# Mutating a nanobody against a folate-pathway enzyme

The target is 2-amino-4-hydroxy-6-hydroxymethyldihydropteridine pyrophosphokinase, a folate-synthesis enzyme from Bacteroidota. The site consists mainly of a helix and the neighbouring strand, and the binder is a 121-residue nanobody. All structures here are modelled, so every binding effect is a prediction, not a measurement.

Target sequence: MHTVYIALGSNLGNRRGVMREALIQLSERVGEVVKASSLHETEPWGFNSPNMFLNACVKVITTMSPRRVLEVTQQIERDLGRLNKSENGLYEDRIIDIDILLYDDLTIDEPDLKIPHPDMYKRDFVMKPLSEIM

Starting nanobody: QVQLQESGGGLVQAGGSLRLSCAASGTNFIIYKWGWYRQAPGKEREFVAAIGKSGRTNYADSVKGRFTISRDNAKNTVYLQMNSLKPEDTAVYYCAVRAVDRETLEVYKYWGQGTQVTVSS

Co-folded model of the target and the binder:
């Protein structure tokens, strides 16, 4: 069994709904979601923006390899993009980002798979929610 | 927040069948995983079967081919059809669910009170 920390982010449409569905898809296809952080929203200068992000982190227990987790999370991103478009009947994209932050204590540096995530420690929108569940 | 009501337990002869039901109620949640567990006297609670939101199922080896888990989304109910029952299947059967809050990502696990299944020889 392996411990994976995953970041979720959304800035379009039904942000809460798509992040909730991402969590459900992870539990179905990747492994057991054992913790989730609260939702964090970035508000520059106290001003609301149509492009505000919601961010959260989840802790998942899996038997999958890091490469397999990447493949499945990328498929979930694609699936939820299509689903959100279809549900609204609008041409606007609904965006979900699913990023692998940590996988056990491993270091992986491959062109399309870097663990720990390269800039996670510089990003408050990652580190704040992550700190709630580590 | 989630209330689970189990039914369908009872006494049955070996080789017989029972169907367990577990109805979930409550608001402000989305259930995404349903499961059955069992606990025989003097033993630890063990996994029996689970079904996810997509309909994917998983079974303990001891019940594969004999038990079938299914669910009815409209009734918010999960079922366990138990066929070819053996005395070794005698236990208290517990329903469990995993849920996520509709407004947050907070995850929960809820347990039912259990229903007795007794298989006589």
């Amino acid at each position: 069994m392996h411990t994976v920390y995953i970041a979720l982010g959304s800035n379009l449409g039904n942000r809460r709904g798509v992040m909730r569905e991402a969590l459900i898809q992870l539990s179905e296809r990747v492994g057991e979601v054992v913790k989730a952080s609260s939702l964090h929203e970035t508000e520059p200068w106290g001003f609301n923006s149509p492009n505000m992000f919601l961010n959260a982190c989840v802790k998942v227990i899996t038997t999958m390899s890091p490469r397999r987790v990447l493949e499945v999370t990328q498929q979930i991103e694609r699936d939820l993009g299509r689903l959100n478009k279809s549900e609204n009947g609008l041409y606007e994209d609904r965006i979900i980002d699913i990023d692998i932050l940590l996988y056990d204590d491993l270091t992986i540096d491959e062109p399309d798979l870097k663990i720990p995530h390269p800039d996670m420690y510089k990003r408050d929108f990652v580190m704040k929610p992550l700190s709630e569940i580590m | 927040q989630v209330q689970l009501q189990e039914s369908g337990g009872g006494l049955v002869q070996a080789g017989g069948s029972l169907r367990l039901s577990c109805a979930a109620s409550g608001t402000n949640f989305i259930i995404y995983k349903w499961g059955w567990y069992r606990q025989a006297p003097g033993k630890e609670r063990e996994f029996v079967a689970a079904i996810g939101k997509s309909g994917r199922t998983n079974y303990a080896d001891s019940v594969k081919g004999r038990f079938t888990i299914s669910r009815d989304n409209a009734k918010n109910t999960v079922y366990l059809q138990m066929n070819s029952l053996k005395p070794e299947d005698t236990a208290v059967y517990y329903c469990a669910v995993r849920a996520v809050d509709r407004e947050t990502l907070e995850v929960y696990k809820y347990w039912g009170q259990g229903t007795q299944v007794t298989v006589s020889s």

Numbering runs sequentially along each chain and follows no antibody scheme. Each round mutates the best design so far, called the parent, and is compared with it.

## Round 1: L105I+V107Y

In the binder's CDR3 loop, Leu105 lies against target Met19, Arg20, Leu23 and Leu39, while Val107 touches target Leu23. What would you expect from L105I+V107Y?

Expect much weaker binding, so the parent stays. The variant has no reliable placement on the target. Isoleucine's branch near the backbone or tyrosine's bulk may fit this nonpolar patch poorly.

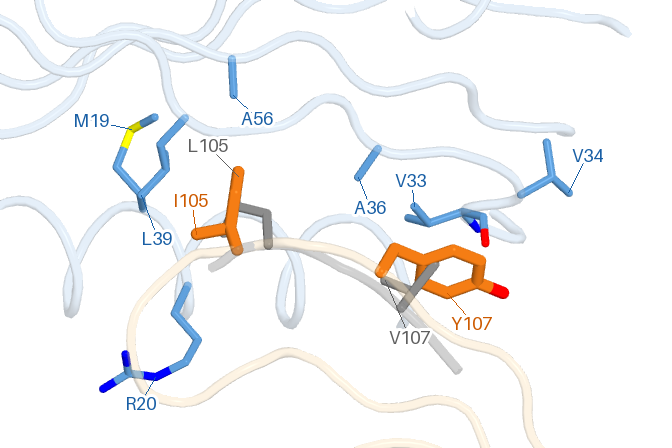
L105I+V107Y, with old side chains in gray, new ones in orange and target residues, including Met19, Arg20 and Leu39, in blue. In every panel, a dashed line is a polar contact in that particular model; the text counts only contacts that most of the models share.

## Round 2: G55D+R102H

Binder Gly55 has no steady contact, and binder Arg102 makes a backbone hydrogen bond to target Arg20. Does G55D+R102H improve binding?

No, it is predicted to be roughly neutral, and the parent is kept. Asp55 finds no lasting partner. His102 retains the backbone bond, which probably does not require a particular side chain.

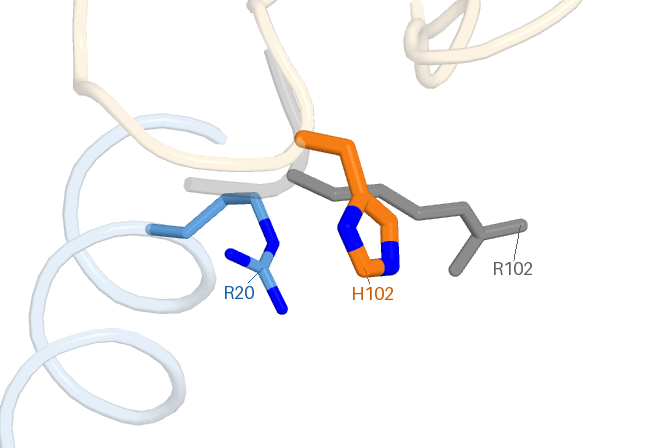
R102H beside target Arg20.

## Round 3: G52L+R102E

Binder Gly52, in CDR2, only grazes target Glu28, while binder Arg102 has its backbone bond to target Arg20. Would G52L+R102E lose grip on the target?

No, its predicted grip tightens, and it becomes the parent. Leu52 rests against Glu28, Glu102 keeps the backbone bond, and binder Tyr32 gains a hydrogen bond to the backbone of target Val33. Leucine may fill a gap, and glutamate may suit the positive Arg20 better than arginine does. Either could explain the gain.

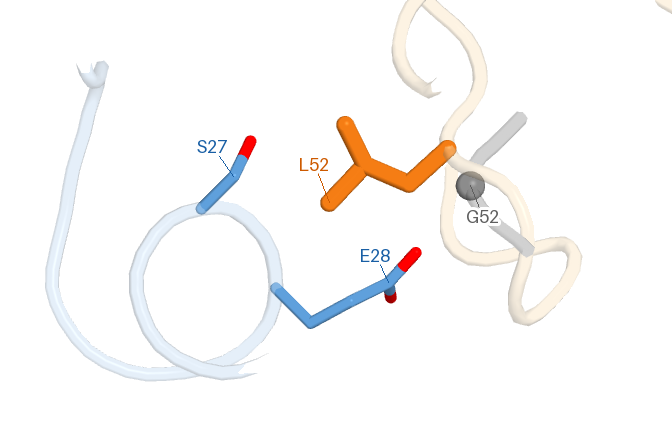
G52L beside target Ser27 and Glu28.

## Round 4: S54T+V100I

Binder Ser54 hydrogen-bonds to target Glu28 through backbone and side chain. Binder Val100, in CDR3, sits against Arg20, Leu23 and Ile24 of the target helix. Is S54T+V100I favourable or unfavourable?

Strongly unfavourable, by prediction, and it is dropped. No dependable bound arrangement emerges. Each mutation adds just one carbon, which suggests that at least one of these positions has little room to spare.

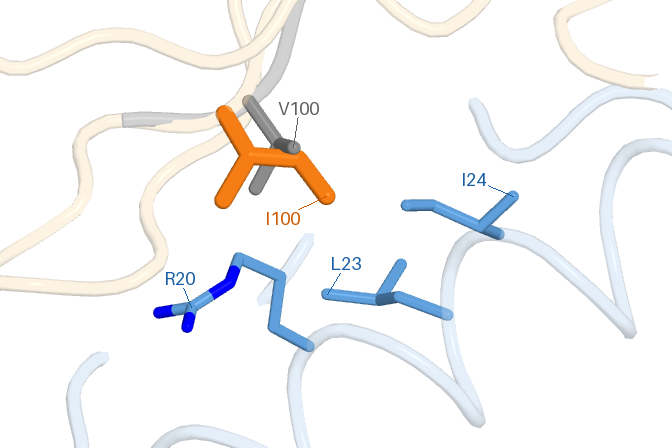
V100I beside target Arg20, Leu23 and Ile24.

## Round 5: R98V+V100L

Binder Arg98, in CDR3, lies against Glu32 of the target strand and forms a salt bridge with it. Binder Val100 touches target Arg20, Leu23 and Ile24. Would R98V+V100L be a step backward?

Yes, predicted binding worsens greatly, and the parent stands. The variant's position on the target is uncertain. Valine cannot form the salt bridge and leucine may crowd the helix, so both could contribute.

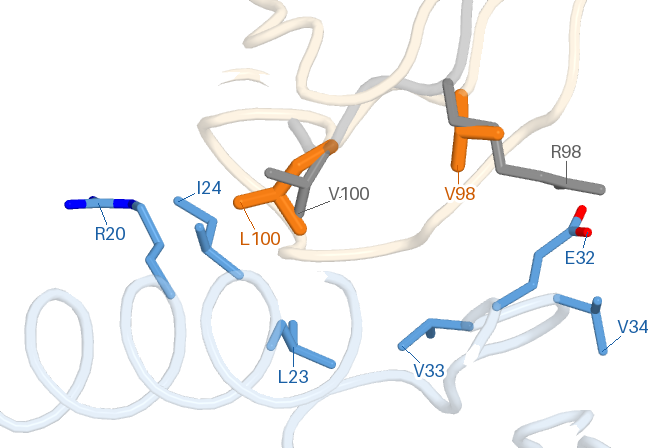
R98V+V100L with target residues including Arg20, Leu23, Ile24 and Glu32.

## Round 6: K53L+Y108S

Binder Lys53, in CDR2, leans on target Ile24 and makes a backbone hydrogen bond to target Glu28. Binder Tyr108 has no persistent contact. What would you expect from K53L+Y108S?

Expect stronger binding, and both mutations carry forward. Leu53 keeps the same contacts, and Ser108 remains unengaged. In the binder's CDR1, Ile30 now reaches target Ile24, while Tyr32 trades that contact for target Val33. Leucine plausibly suits the nonpolar Ile24 better than lysine, though Y108S may also play a part.

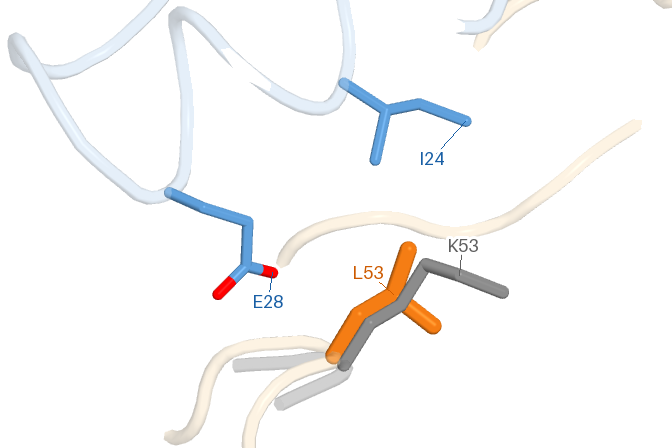
K53L beside target Ile24 and Glu28.

## Round 7: L53S+R56S

Binder Leu53 covers target Ile24, and binder Arg56 hydrogen-bonds to the backbone of target Glu28. Does L53S+R56S improve binding?

No, it makes predicted binding much worse and is discarded. Ser53 keeps the backbone bond to Glu28 but loses Ile24, and Ser56 has no steady partner. Binder Tyr32 and Leu105 also stop packing against target Val33 and Leu23, respectively. Shortening these CDR2 side chains seems to loosen the wider interface.

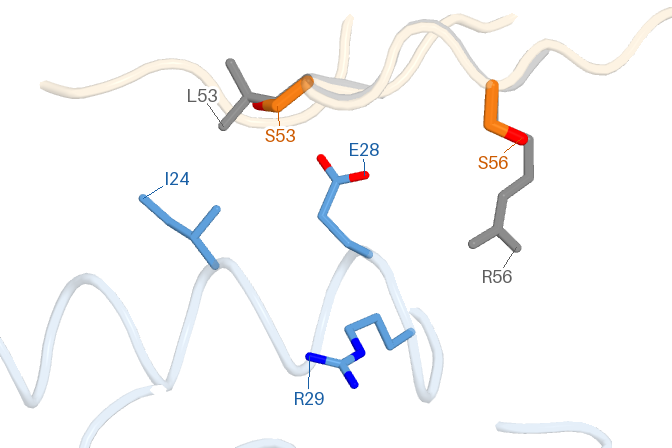
L53S+R56S beside target Ile24, Glu28 and Arg29.

## Round 8: L52N+V107E

Binder Leu52 rests on target Glu28, and binder Val107 nestles against target Leu23, Lys35 and Ala36. Would L52N+V107E lose grip on the target?

Yes, its modelled grip loosens sharply, so the parent remains. There is no trustworthy complex to inspect. Both mutations put polar groups where nonpolar ones packed, and burying glutamate may cost more than nearby Lys35 can repay.

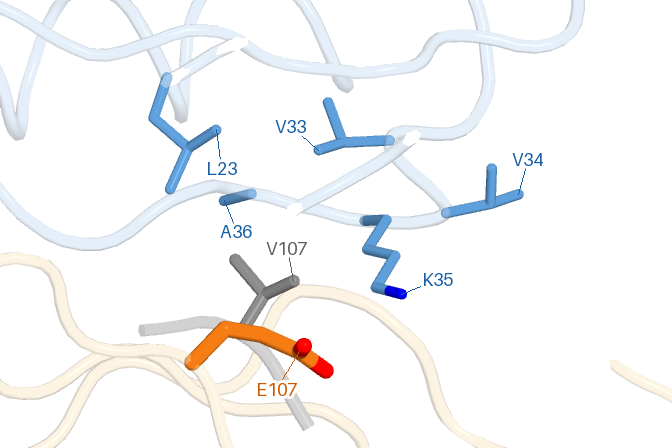
V107E with target residues including Leu23, Lys35 and Ala36.

## Round 9: I30K+L53F

Binder Ile30 touches target Arg20 and Ile24, and binder Leu53 also meets Ile24. Is I30K+L53F favourable or unfavourable?

Unfavourable in the prediction, and it is not kept. Both new residues still touch Ile24, and Phe53 retains the backbone bond to target Glu28. However, Lys30 brings a positive charge close to Arg20, making repulsion the likely cause.

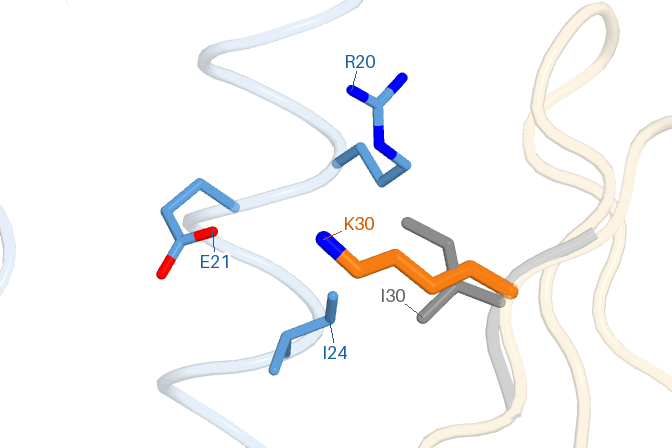
I30K beside target Arg20, Glu21 and Ile24.

## Round 10: L53G+R98K

Binder Leu53 contacts target Ile24. Binder Arg98 lies along target Glu32 and Val34, forming its salt bridge with the glutamate. Would L53G+R98K be a step backward?

Yes, computed binding worsens, and the parent is unchanged. Gly53 loses Ile24. Lys98 keeps the bridge and adds a hydrogen bond to the backbone of target Val33, but lacks arginine's packing. Binder Tyr32 leaves Val33 and replaces binder Ile30 on Ile24. Lost packing at either mutated position may be responsible.

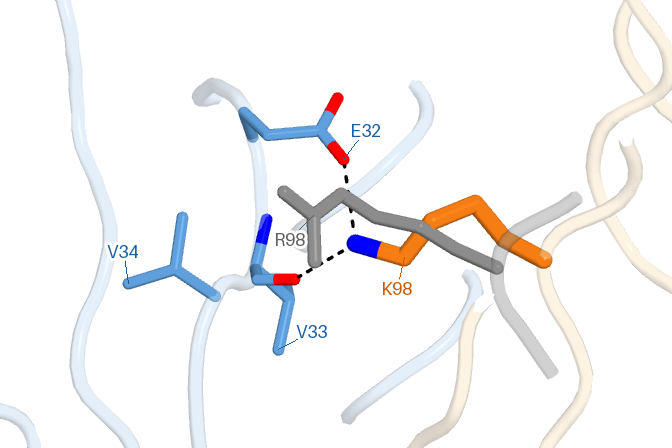
R98K beside target Glu32, Val33 and Val34.

## Round 11: L53F+R56K

Binder Leu53 sits on target Ile24, while binder Arg56 bonds to the backbone of target Glu28. What would you expect from L53F+R56K?

Expect roughly unchanged binding, so the parent stays. Phe53 preserves leucine's contacts, while Lys56 loses the hydrogen bond. That bond may be dispensable, at least when the positive charge remains. Phenylalanine's apparent tolerance also points toward I30K as the problem in round 9.

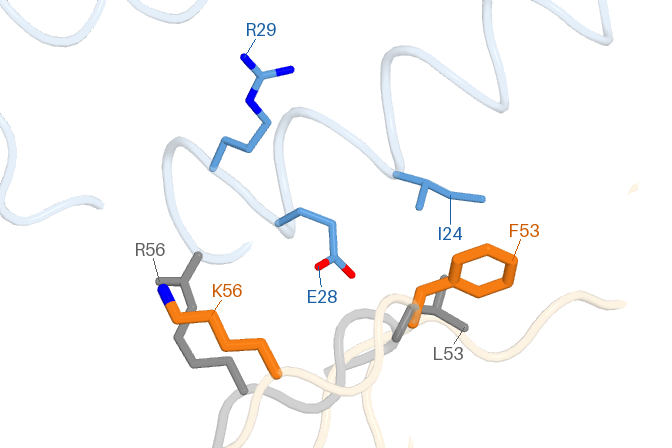
L53F+R56K beside target Ile24, Glu28 and Arg29.

## Round 12: R56L+E103S

Binder Arg56 reaches the backbone of target Glu28, and binder Glu103 makes a backbone hydrogen bond to target Arg16. Does R56L+E103S improve binding?

No, predicted binding is worse, and neither mutation is retained. Ser103 keeps its bond, while Leu56 has no stable contact. Lysine loses the same contact with little apparent harm, so charge may matter more: this variant removes a positive charge near Glu28 and a negative one near Arg16.

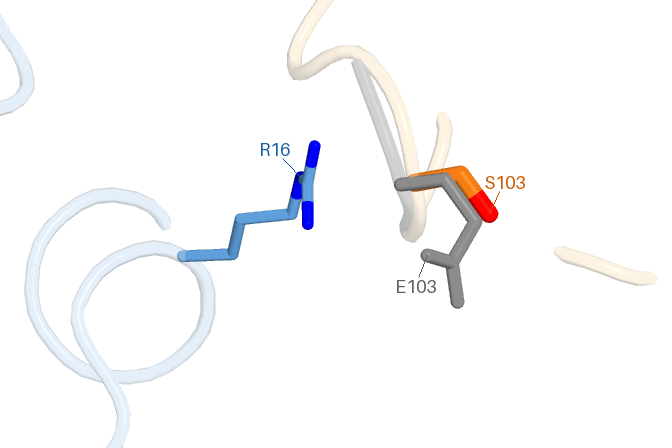
E103S beside target Arg16.

## Round 13: W34M+K109L

In the binder, neither Trp34 of CDR1 nor Lys109 of CDR3 touches the target consistently. Would W34M+K109L lose grip?

No, its grip is predicted to tighten, and it becomes the parent. Met34 and Leu109 make no steady target contact either, so the contacts do not explain the gain. An indirect effect on loop shape is possible.

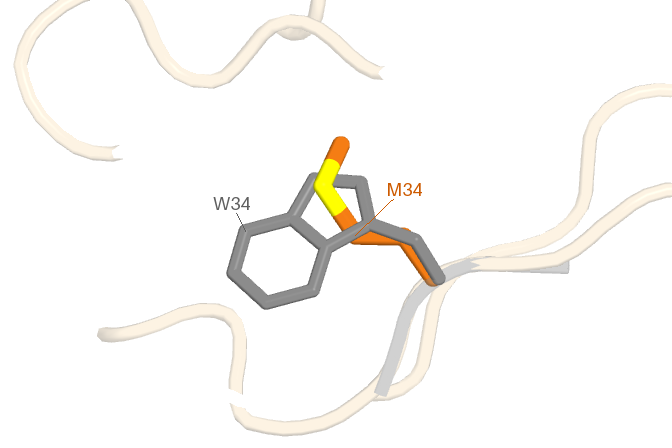
W34M, with no target residue close enough to be drawn.

## Round 14: K33F+R56L

Binder Lys33, in CDR1, forms a salt bridge with target Glu32, and binder Arg56 bonds to the backbone of target Glu28. Is K33F+R56L favourable or unfavourable?

Very unfavourable, as modelled, and it is set aside. The variant settles into no convincing binding position. Both mutations remove positive charges facing acidic residues, a likely cause whose parts cannot be separated here.

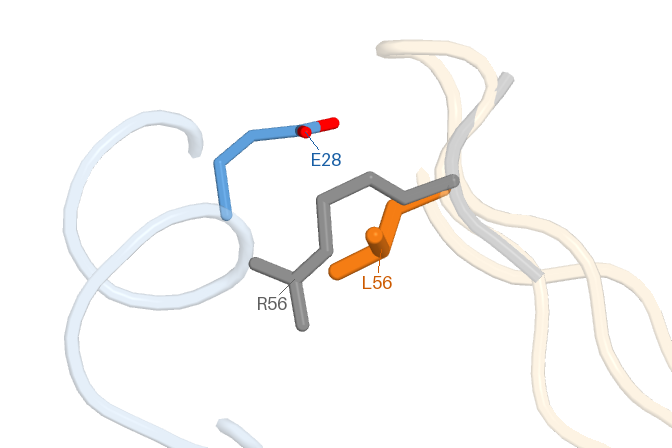
R56L beside target Glu28, with the variant laid onto the parent's pose.

## Round 15: S54R+R98H

Binder Ser54 hydrogen-bonds to target Glu28, while binder Arg98 pairs with target Glu32 and touches target Val34. Would S54R+R98H be a step backward?

Yes, binding is predicted to worsen, and the parent holds. Arg54 trades serine's hydrogen bonds for salt bridges with target Glu21 and Glu28, while His98 only hydrogen-bonds to Glu32. Binder Tyr32 and Val100 gain target Ile24, but Tyr32 loses packing with target Leu23 and Val33, as does binder Val107 with target Ala36. The new bridges apparently cannot offset the losses.

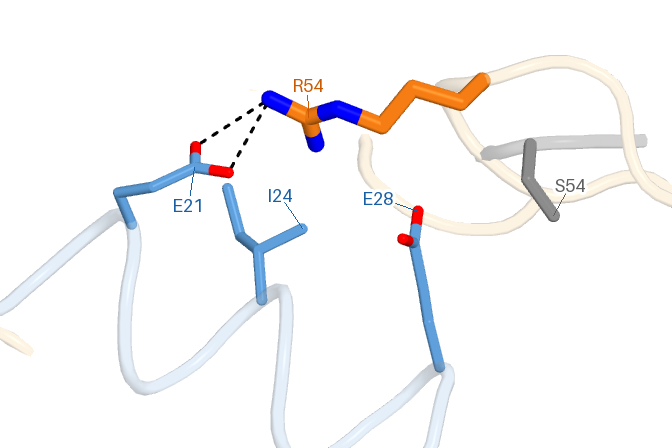
S54R beside target Glu21, Ile24 and Glu28.

## Round 16: L52I+R98N

Binder Leu52 presses against target Glu28, and binder Arg98 engages target Glu32 and Val34. What would you expect from L52I+R98N?

Expect far weaker binding, which leaves the parent in place. The modelled complex is too uncertain to read. Asparagine lacks arginine's reach and charge, and isoleucine's different branching may also disturb the fit.

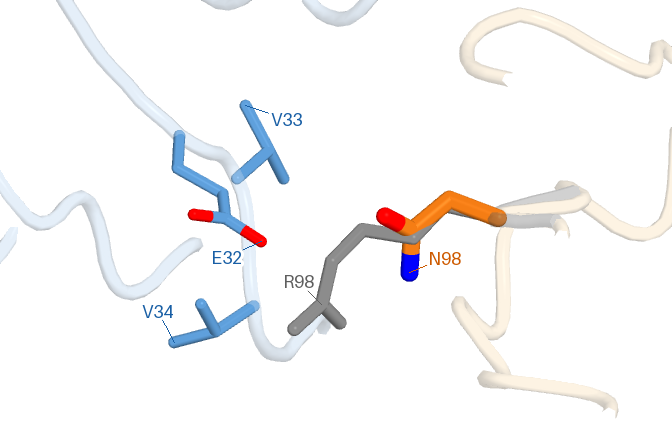
R98N beside target Glu32, Val33 and Val34, with the variant laid onto the parent's pose.

## What does this target want from a binder?

The best design comes from round 13 and carries W34M+G52L+K53L+R102E+Y108S+K109L. It is predicted to bind far better than the starting nanobody, with a confidently modelled interface.

Final sequence: QVQLQESGGGLVQAGGSLRLSCAASGTNFIIYKMGWYRQAPGKEREFVAAILLSGRTNYADSVKGRFTISRDNAKNTVYLQMNSLKPEDTAVYYCAVRAVDEETLEVSLYWGQGTQVTVSS

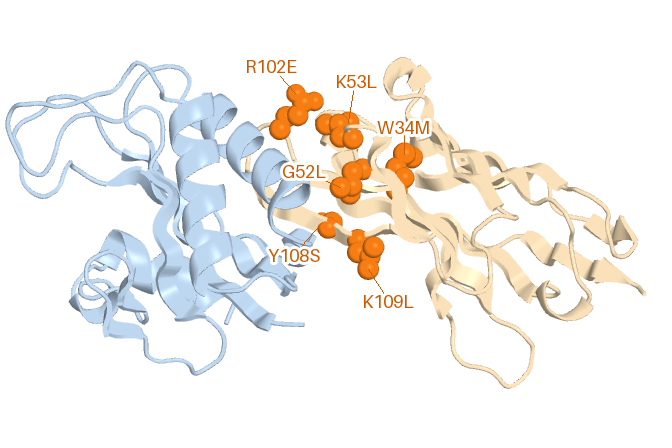
The final complex, with the target pale blue, the binder pale orange and side chains that differ from the start as orange spheres.

Because the mutations come in pairs, preferences at single positions are inferences. Around target Leu23 and Ile24, the predictions favour closely fitting nonpolar binder residues: Ile30, Val100, Leu105, Val107 and leucine or phenylalanine at position 53. Binder Tyr32 spans the target's helix and strand.

At target Glu32, they favour the positive binder residues Lys33 and Arg98, with arginine supplying packing as well as charge. At target Glu28, they favour binder Leu52 for packing, Ser54 for hydrogen bonding and a positive residue at 56. Near target Arg16 and Arg20, binder Glu102 and Glu103 offer backbone bonds and complementary charge.

The predictions argue against a positive charge at binder position 30, very small residues at 53, polar replacements at 52 and 107, extra bulk at 54, 100 and 107, and loss of positive charge at 33, 56 or 98. Even leucine-to-isoleucine swaps at 52 and 105 deserve caution, since shape appears to matter alongside chemistry.